# Editing a minibinder against a bacterial AAA-type ATPase

The target was a bacterial ATPase AAA-type core domain-containing protein.

Target sequence: MGKIEGVSIKNFGPLKDIVMGKTHSKQEAVALNNVTAIIGPSGNGKSTLADAFGFLADCLELGVEAACDEKNRGGFQQIRSQGVVEPISFELYYRESSNTRPITYELMIDEDKTGRPYIKEERLRQRVEKRGWSLSFLYLQNGKGYARESI

Starting binder: MSKALAEILRKRRKYYEKDGKKFGDKYAKILTAIFGALKLLAAILSADDDTDYEINDIDVDSDGNVEVKVTDDNGNEKEFKLDLDSKEEQ

Co-folded model of the target and the binder:
């Protein structure tokens, strides 16, 4: 049984920079399953977090362009946080078991010069050392990428 | 084999096949696990606007089953499950 130990969301609606648990750069943070992780009623955090998770799931299932048009979202410019030009960014920190090195999934979504959403970066990587080295299973950047069958 | 996994693989193959090795089974399983977790988390967080949850555990397996354990604002522990192979809630 694997575990998701961290989630990071940047530039999605009101969620400008949310980090819960571990990330690739903050692997010493407390894992999600050991933290009071939650968005209280301070504004619309809970429903916006649900929307962010649903959006990322739709990106995985439908592709980023279709996801931006689903569920009355209004397109990439409506979905990205107001006042920013940086990509919408997601990161998940995952372990296949307690004895495995952590895996990080990353998705960055931006718009091209015509305003169409595209994958700026997608990456699935695993640390091979306690600190330092990672190997990418999946790495797409600006429409070019590669995948490996295993590490 | 999950139908959700097959669809995720199908959509991902077109991005990667011309520039690298073929898409492997391991990252398809990881992407499916992530997809299942996101679907279940979205459902949990949107289902009851009056209840705040502490997310205690997000467990995923290689078959696409997802379990999320939470504590509600009364201190009660709850568990939610999703099976990607069947047409369940979400």
């Amino acid at each position: 049984m694997g575990k998701i130990e961290g989630v990071s969301i940047k530039n999605f609606g009101p969620l400008k920079d949310i980090v819960m648990g571990k990330t690739h750069s903050k692997q010493e943070a407390v894992a999600l399953n050991n933290v009071t992780a939650i968005i209280g009623p301070s504004g619309n955090g809970k429903s916006t977090l649900a929307d962010a998770f649903g959006f990322l799931a739709d990106c995985l299932e439908l592709g980023v362009e279709a996801a931006c048009d689903e569920k009355n979202r209004g397109g990439f410019q409506q979905i990205r946080s107001q006042g920013v030009v940086e990509p919408i960014s997601f990161e998940l920190y995952y372990r296949e078991s307690s004895n495995t090195r952590p895996i990080t999934y990353e998705l960055m979504i931006d718009e091209d010069k015509t305003g169409r959403p595209y994958i700026k970066e997608e990456r699935l990587r695993q640390r091979v050392e306690k600190r330092g080295w990672s190997l990418s299973f999946l790495y797409l950047q600006n429409g070019k990428g590669y995948a490996r069958e295993s590490i | 084999m999950s139908k959700a996994l097959a669809e995720i693989l199908r959509k991902r193959r077109k991005y990667y096949e011309k520039d690298g090795k073929k898409f492997g089974d391991k990252y398809a399983k990881i992407l499916t696990a992530i997809f299942g977790a996101l679907k279940l988390l979205a459902a949990i967080l949107s289902a009851d606007d009056d209840t705040d949850y502490e997310i205690n555990d997000i467990d995923v397996d290689s078959d696409g089953n997802v379990e999320v354990k939470v504590t509600d604002d009364n201190g009660n522990e709850k568990e939610f499950k999703l099976d990607l192979d069947s047409k369940e809630e979400q």

All structures and outcomes here were computed, and none was confirmed by experiment.

## Helix 2 and the target's Phe53 patch

The first mutant changed the binder's Ile8 to Val, Leu41 to Ala and Asp52 to Thr. Leu41 had rested on target Phe53, while the others only grazed the target. Afterwards the binder was predicted to hold on far more loosely than the starting design. Ala41 still reached Phe53, but binder Ile58 lost its backbone pairing with target Ile4. That loss, or thinner cover over Phe53, may have been responsible.

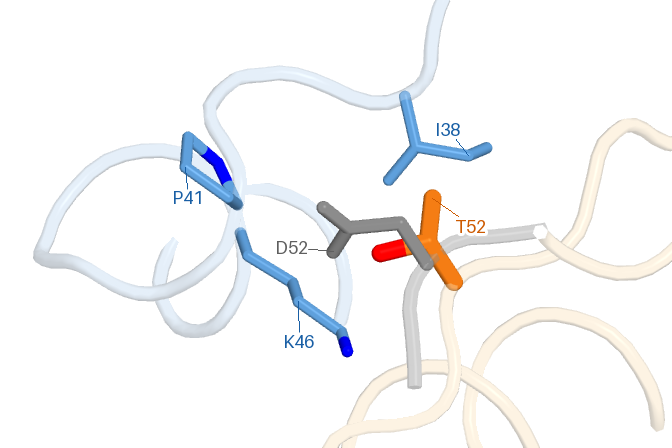
Asp52 to Thr near target Ile38, Pro41 and Lys46, with the old binder laid onto the new pose (old side chain gray, new orange, target blue). Throughout, dashed lines are the polar contacts of just the one model drawn; the text counts only contacts that most of the models share.

Next came Ile8 to Leu, Leu38 to Arg and Ile55 to Val. Leu38 had lain against target Phe53, Leu56 and Ala57; both isoleucines were marginal contacts. The computed binder was far less able to bind, and its placement was too uncertain to read contacts. Burying a charged arginine in that greasy patch was a plausible cause.

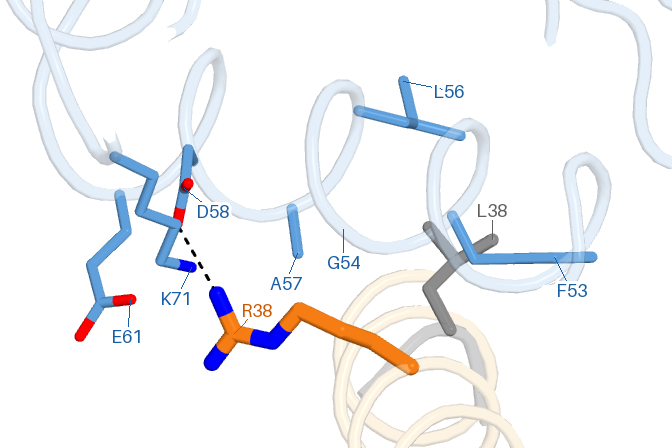
Leu38 to Arg among target Phe53, Leu56, Ala57 and Glu61.

Leu38 to Ala, alone, altered that same contact. This mutant was modelled as an improved binder and became the current lead. Ala38 kept target Leu56 and Ala57 but let go of Phe53. Perhaps a small nonpolar side chain let helix 2 sit more comfortably.

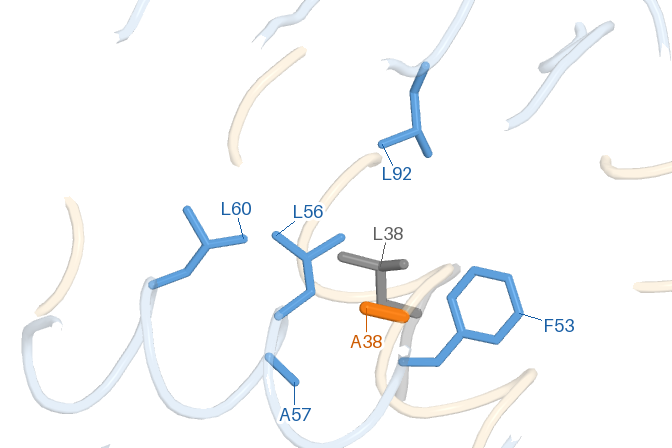
Leu38 to Ala beside target Phe53, Leu56 and Ala57.

## Helix 1 and strand 1

One mutant combined Arg12 to His, Tyr27 to Leu and Val60 to Met. Arg12 had formed a salt bridge with target Glu122, Tyr27 touched target Leu138, and Val60 paired with target Gly2. Its predicted grip was looser than the current lead's. Leu27 and Met60 kept most contacts, but His12 offered only a hydrogen bond, so the lost charge pair may have mattered.

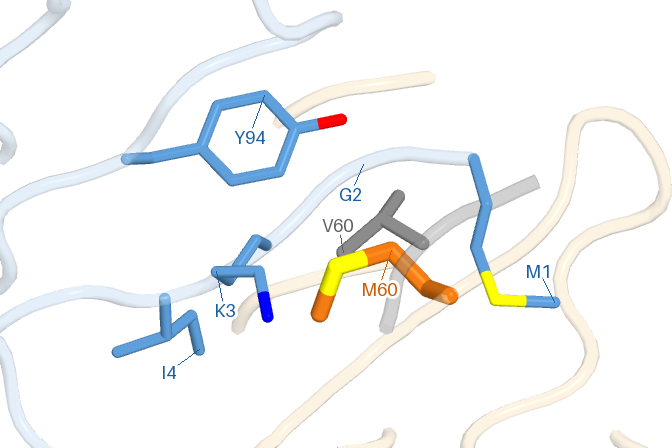
Val60 to Met near target Gly2, Ile4 and Tyr94.

Tyr16 to Val came with Asp49 to Leu and Ile58 to Asn. Tyr16 had covered target Leu138 and Leu140, Asp49 brushed target Lys46, and Ile58 paired with target Ile4 while touching Leu32. The edits were expected to weaken binding. Val16 hardly reached the target, and Asn58 lost both the backbone pairing and Leu32, suggesting that a polar residue suited this strand poorly.

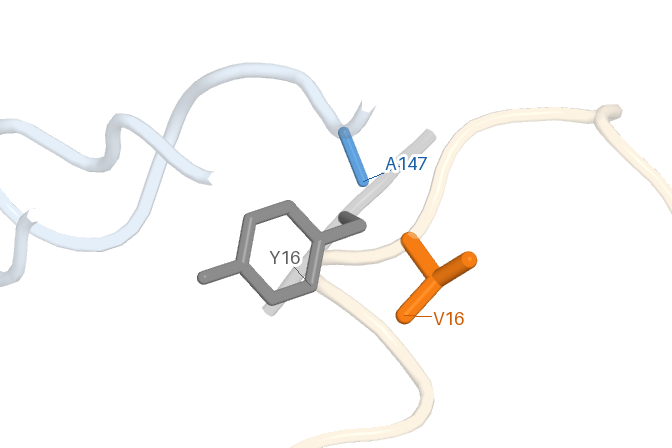
Tyr16 to Val near target Ala147, with the old binder overlaid on the new pose.

Another mutant changed Tyr16 to Asn, Phe23 to Trp and Ile55 to Leu. Both aromatics had contacted target Leu138, and Ile55 target Val35. It was computed to be equivalent to the current lead, which stayed. Asn16 largely left the surface, while Trp23 picked up target Phe137 and Leu55 added target Leu32. Either Tyr16 was dispensable or those gains compensated.

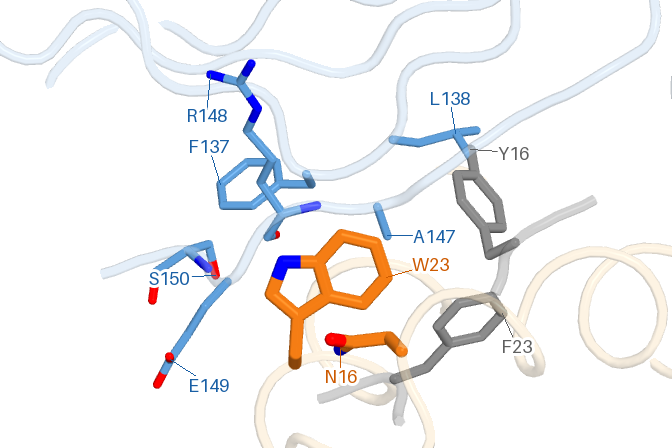
Phe23 to Trp and Tyr16 to Asn near target Phe137, Leu138 and Ala147, with the old binder overlaid.

Tyr15 to Gln, Leu31 to Met and Asp52 to Glu followed. The old residues had met target Leu140, Tyr105 and, faintly, Ile39, respectively. The binder was predicted to hold about as tightly as the current lead. The pose shifted and Gln15 made no lasting contact, but Met31 stayed on target Tyr105, perhaps preserving the more useful packing.

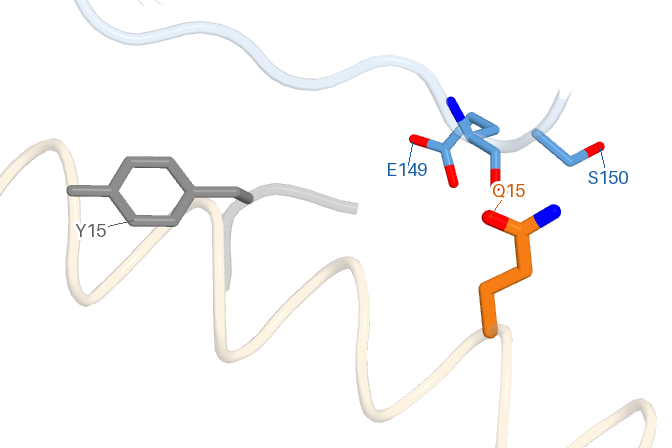
Tyr15 to Gln with target Glu149 and Ser150, the old binder overlaid on the new pose.

## The far end of helix 2 and the neighbouring strand

Ala42 to Glu replaced a small residue resting on target Phe53. Expected binding was essentially unchanged, and the edit was not kept. Glu42 retained Phe53 and formed a salt bridge with target Lys71, whose benefit may have been offset by stripping water from the charges.

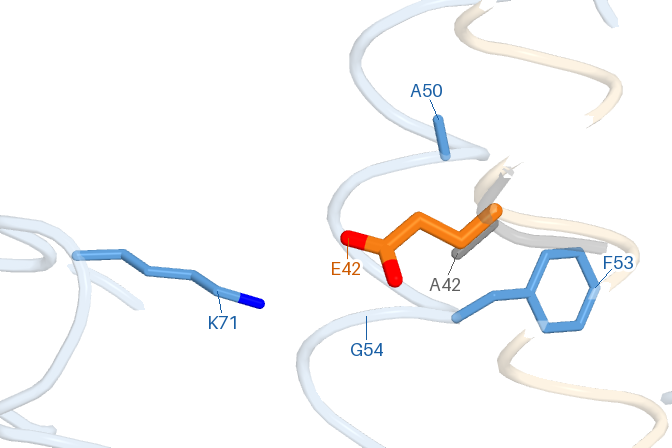
Ala42 to Glu beside target Phe53, Gly54 and Lys71.

Ala4 to His joined Ile58 to Gln and Asp59 to Thr. Ala4 had skimmed target Glu61, Ile58 paired with target Ile4, and Asp59 bridged to target Lys3. The model gave a compromised binder. Gln58 lost the pairing and target Leu32, and Thr59 lost the salt bridge, again pointing to the strand.

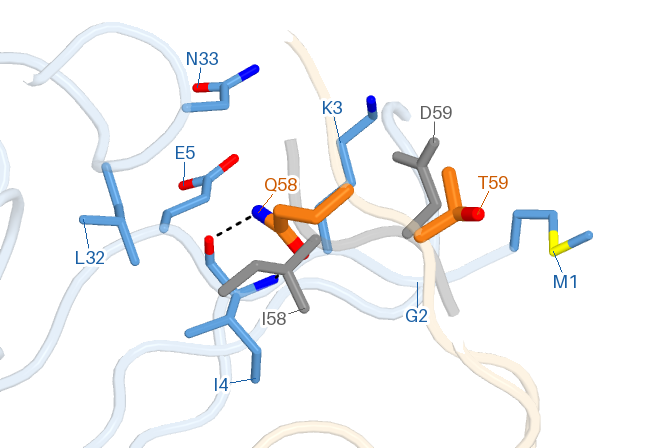
Ile58 to Gln and Asp59 to Thr along target Met1, Lys3, Ile4 and Leu32.

Then came Ala33 to Val, Leu45 to Ala and Ile58 to Thr. Ala33 had just reached target Ile4, Ile58 paired with it, and Leu45 spanned target Lys46, Leu49, Ala50 and Phe53. The predicted hold was far looser than the current lead's. Val33 gained target Tyr94, but Ala45 lost Lys46 and Phe53, and Thr58 lost the pairing. Weakening both hydrophobic anchors at once probably explained the large drop.

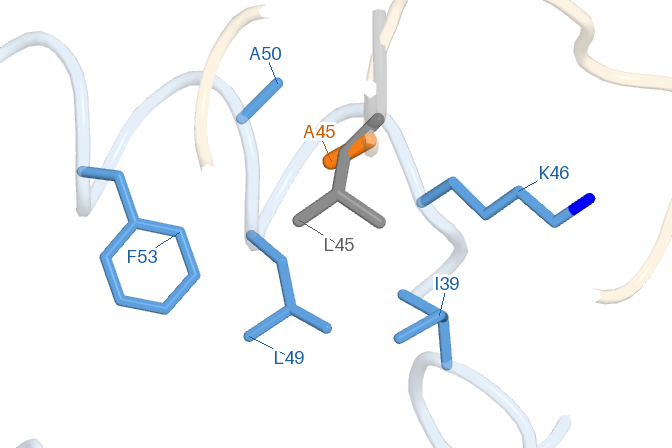
Leu45 to Ala facing target Lys46, Leu49, Ala50 and Phe53.

Tyr16 to Val returned with Leu31 to Phe and Ile58 to Phe, replacing residues that met target Leu138, Tyr105 and Ile4, respectively. This mutant was expected to bind less well. Phe31 spread onto target Leu60, Leu124 and Leu138, but binder residues 58 and 60 both lost their backbone pairing. Hydrophobicity alone seemed insufficient at 58; isoleucine's shape probably mattered too.

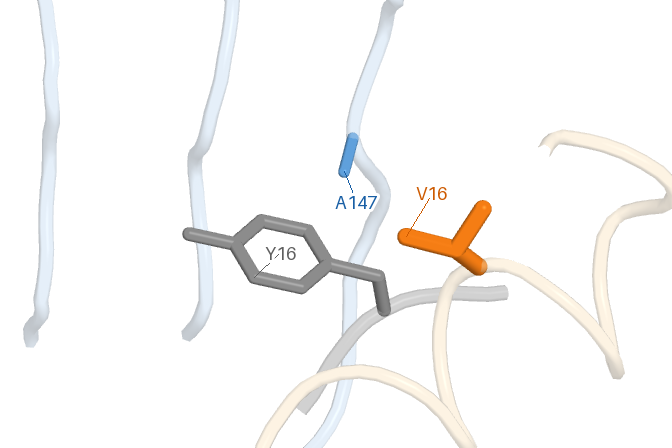
Tyr16 to Val near target Ala147, with the old binder laid onto the new pose.

Tyr16 to Asp was tried with Lys22 to Gln and Asp52 to Glu. Tyr16 had covered target Leu138 and Leu140, Lys22 had no stable partner, and Asp52 grazed target Ile39. The computed binder matched the current lead, which remained. Asp16 made almost no contact, while Glu52 met target Gly40 and Pro41. Tyr16 again appeared expendable.

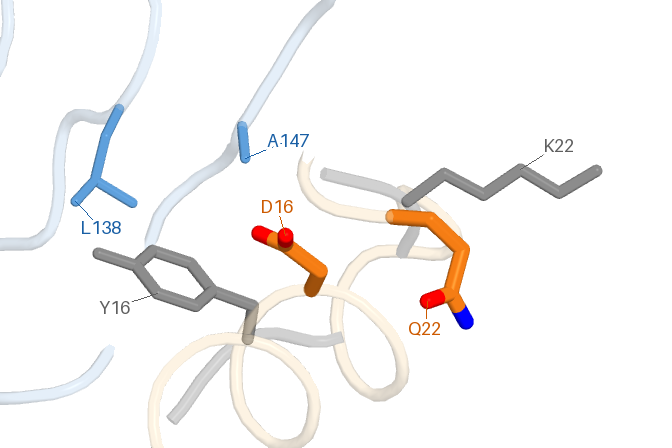
Tyr16 to Asp and Lys22 to Gln near target Leu138 and Ala147, with the old binder overlaid.

## The helices around target Glu61 and Glu122

Ile8 to Val, Leu31 to Tyr and Asp49 to Pro came together. Ile8 had touched target Leu60 and Glu61, Leu31 target Tyr105, and Asp49 faintly target Lys46. The binder was predicted to hold more tightly and became the current lead. Val8 and Pro49 kept similar contacts, while Tyr31 added target Leu60 and a hydrogen bond to target Glu122. A hydroxyl-tipped ring plausibly suited this mixed surface, though no mutant isolated it.

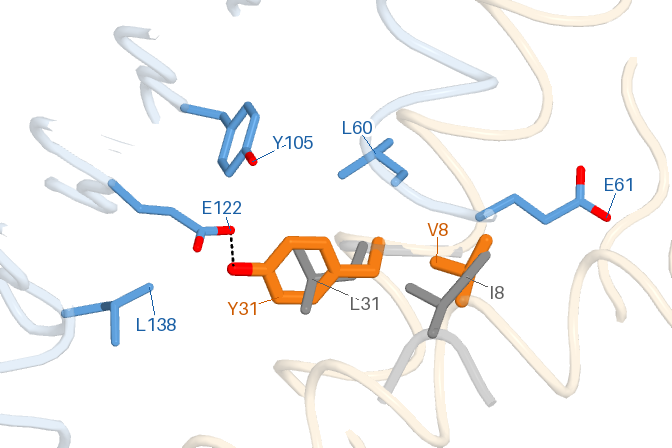
Leu31 to Tyr and Ile8 to Val around target Leu60, Glu61, Tyr105 and Glu122.

The next mutant changed Glu7 to Met, Ile30 to Val and Ala33 to Val. Glu7 had touched target Glu61, Ala33 target Tyr94, and Ile30 target Tyr94, Ile103, Leu124 and Phe137. Expected binding fell. Val33 added target Ile4, but Val30 lost Tyr94 and Phe137, possibly leaving that pocket underfilled.

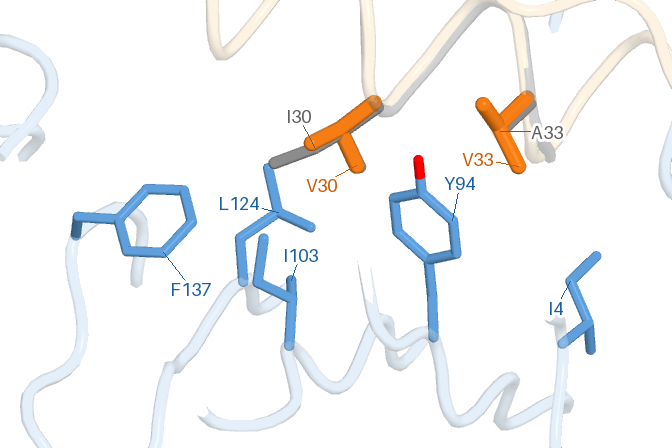
Ile30 to Val and Ala33 to Val against target Ile4, Tyr94, Ile103, Leu124 and Phe137.

Tyr27 to His came with Asn56 to Glu and Asp57 to Glu. Tyr27 had contacted target Leu124, Phe137 and Arg148, Asn56 had no regular partner, and Asp57 bridged to target Lys3. This was modelled as an improved binder and became the current lead. His27 kept only Arg148, and Glu57 kept the bridge. Glu56 hydrogen-bonded to target Asn33, which also gained backbone pairing with binder Ile55. The longer paired strand may have supplied the gain.

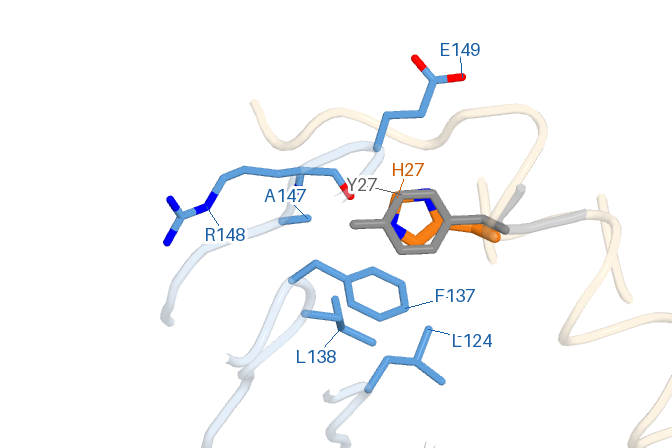
Tyr27 to His near target Leu124, Phe137 and Arg148.

Glu7 to Arg reversed a charge lying against target Glu61. The predicted hold was about as tight as the current lead's, so the edit was dropped. Arg7 formed a salt bridge with Glu61, perhaps too exposed to water to add much.

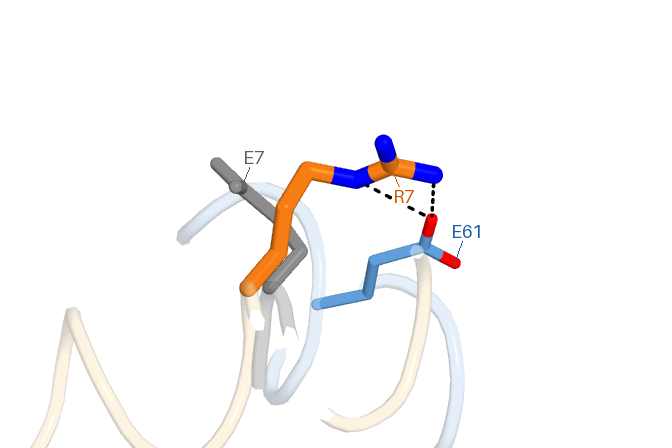
Glu7 to Arg beside target Glu61.

## What the target wanted

The best design, predicted to bind far better than the start and with a confidently modelled interface, carried Ile8 to Val, Tyr27 to His, Leu31 to Tyr, Leu38 to Ala, Asp49 to Pro, Asn56 to Glu and Asp57 to Glu.

Final binder: MSKALAEVLRKRRKYYEKDGKKFGDKHAKIYTAIFGAAKLLAAILSADPDTDYEIEEIDVDSDGNVEVKVTDDNGNEKEFKLDLDSKEEQ

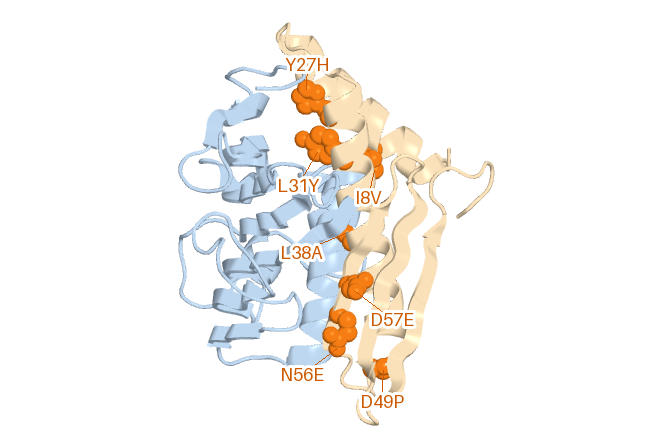
The final complex, with the target pale blue, the binder pale orange and side chains that differ from the start as orange spheres.

The predictions favored a closely fitted, mostly hydrophobic helix 2: Ile30 in the pocket by target Ile103, Tyr31 reaching target Tyr105 and Glu122, small Ala38 against target Leu56 and Ala57, and Leu41 and Leu45 over target Phe53. They also favored strand 1 pairing with target Gly2, Ile4 and Asn33, with isoleucine at binder position 58 and acidic side chains at 57 and 59 facing target Lys3. On helix 1, Arg12 seemed worth keeping for target Glu122.

Apart from Ala38, these preferences were inferred from combined edits. Binder Tyr15 and Tyr16 looked replaceable, and extra salt bridges from positions 7 and 42 brought no predicted gain. The predictions argued against arginine at 38, smaller residues at 30, 41 or 45, and polar or aromatic replacements for Ile58.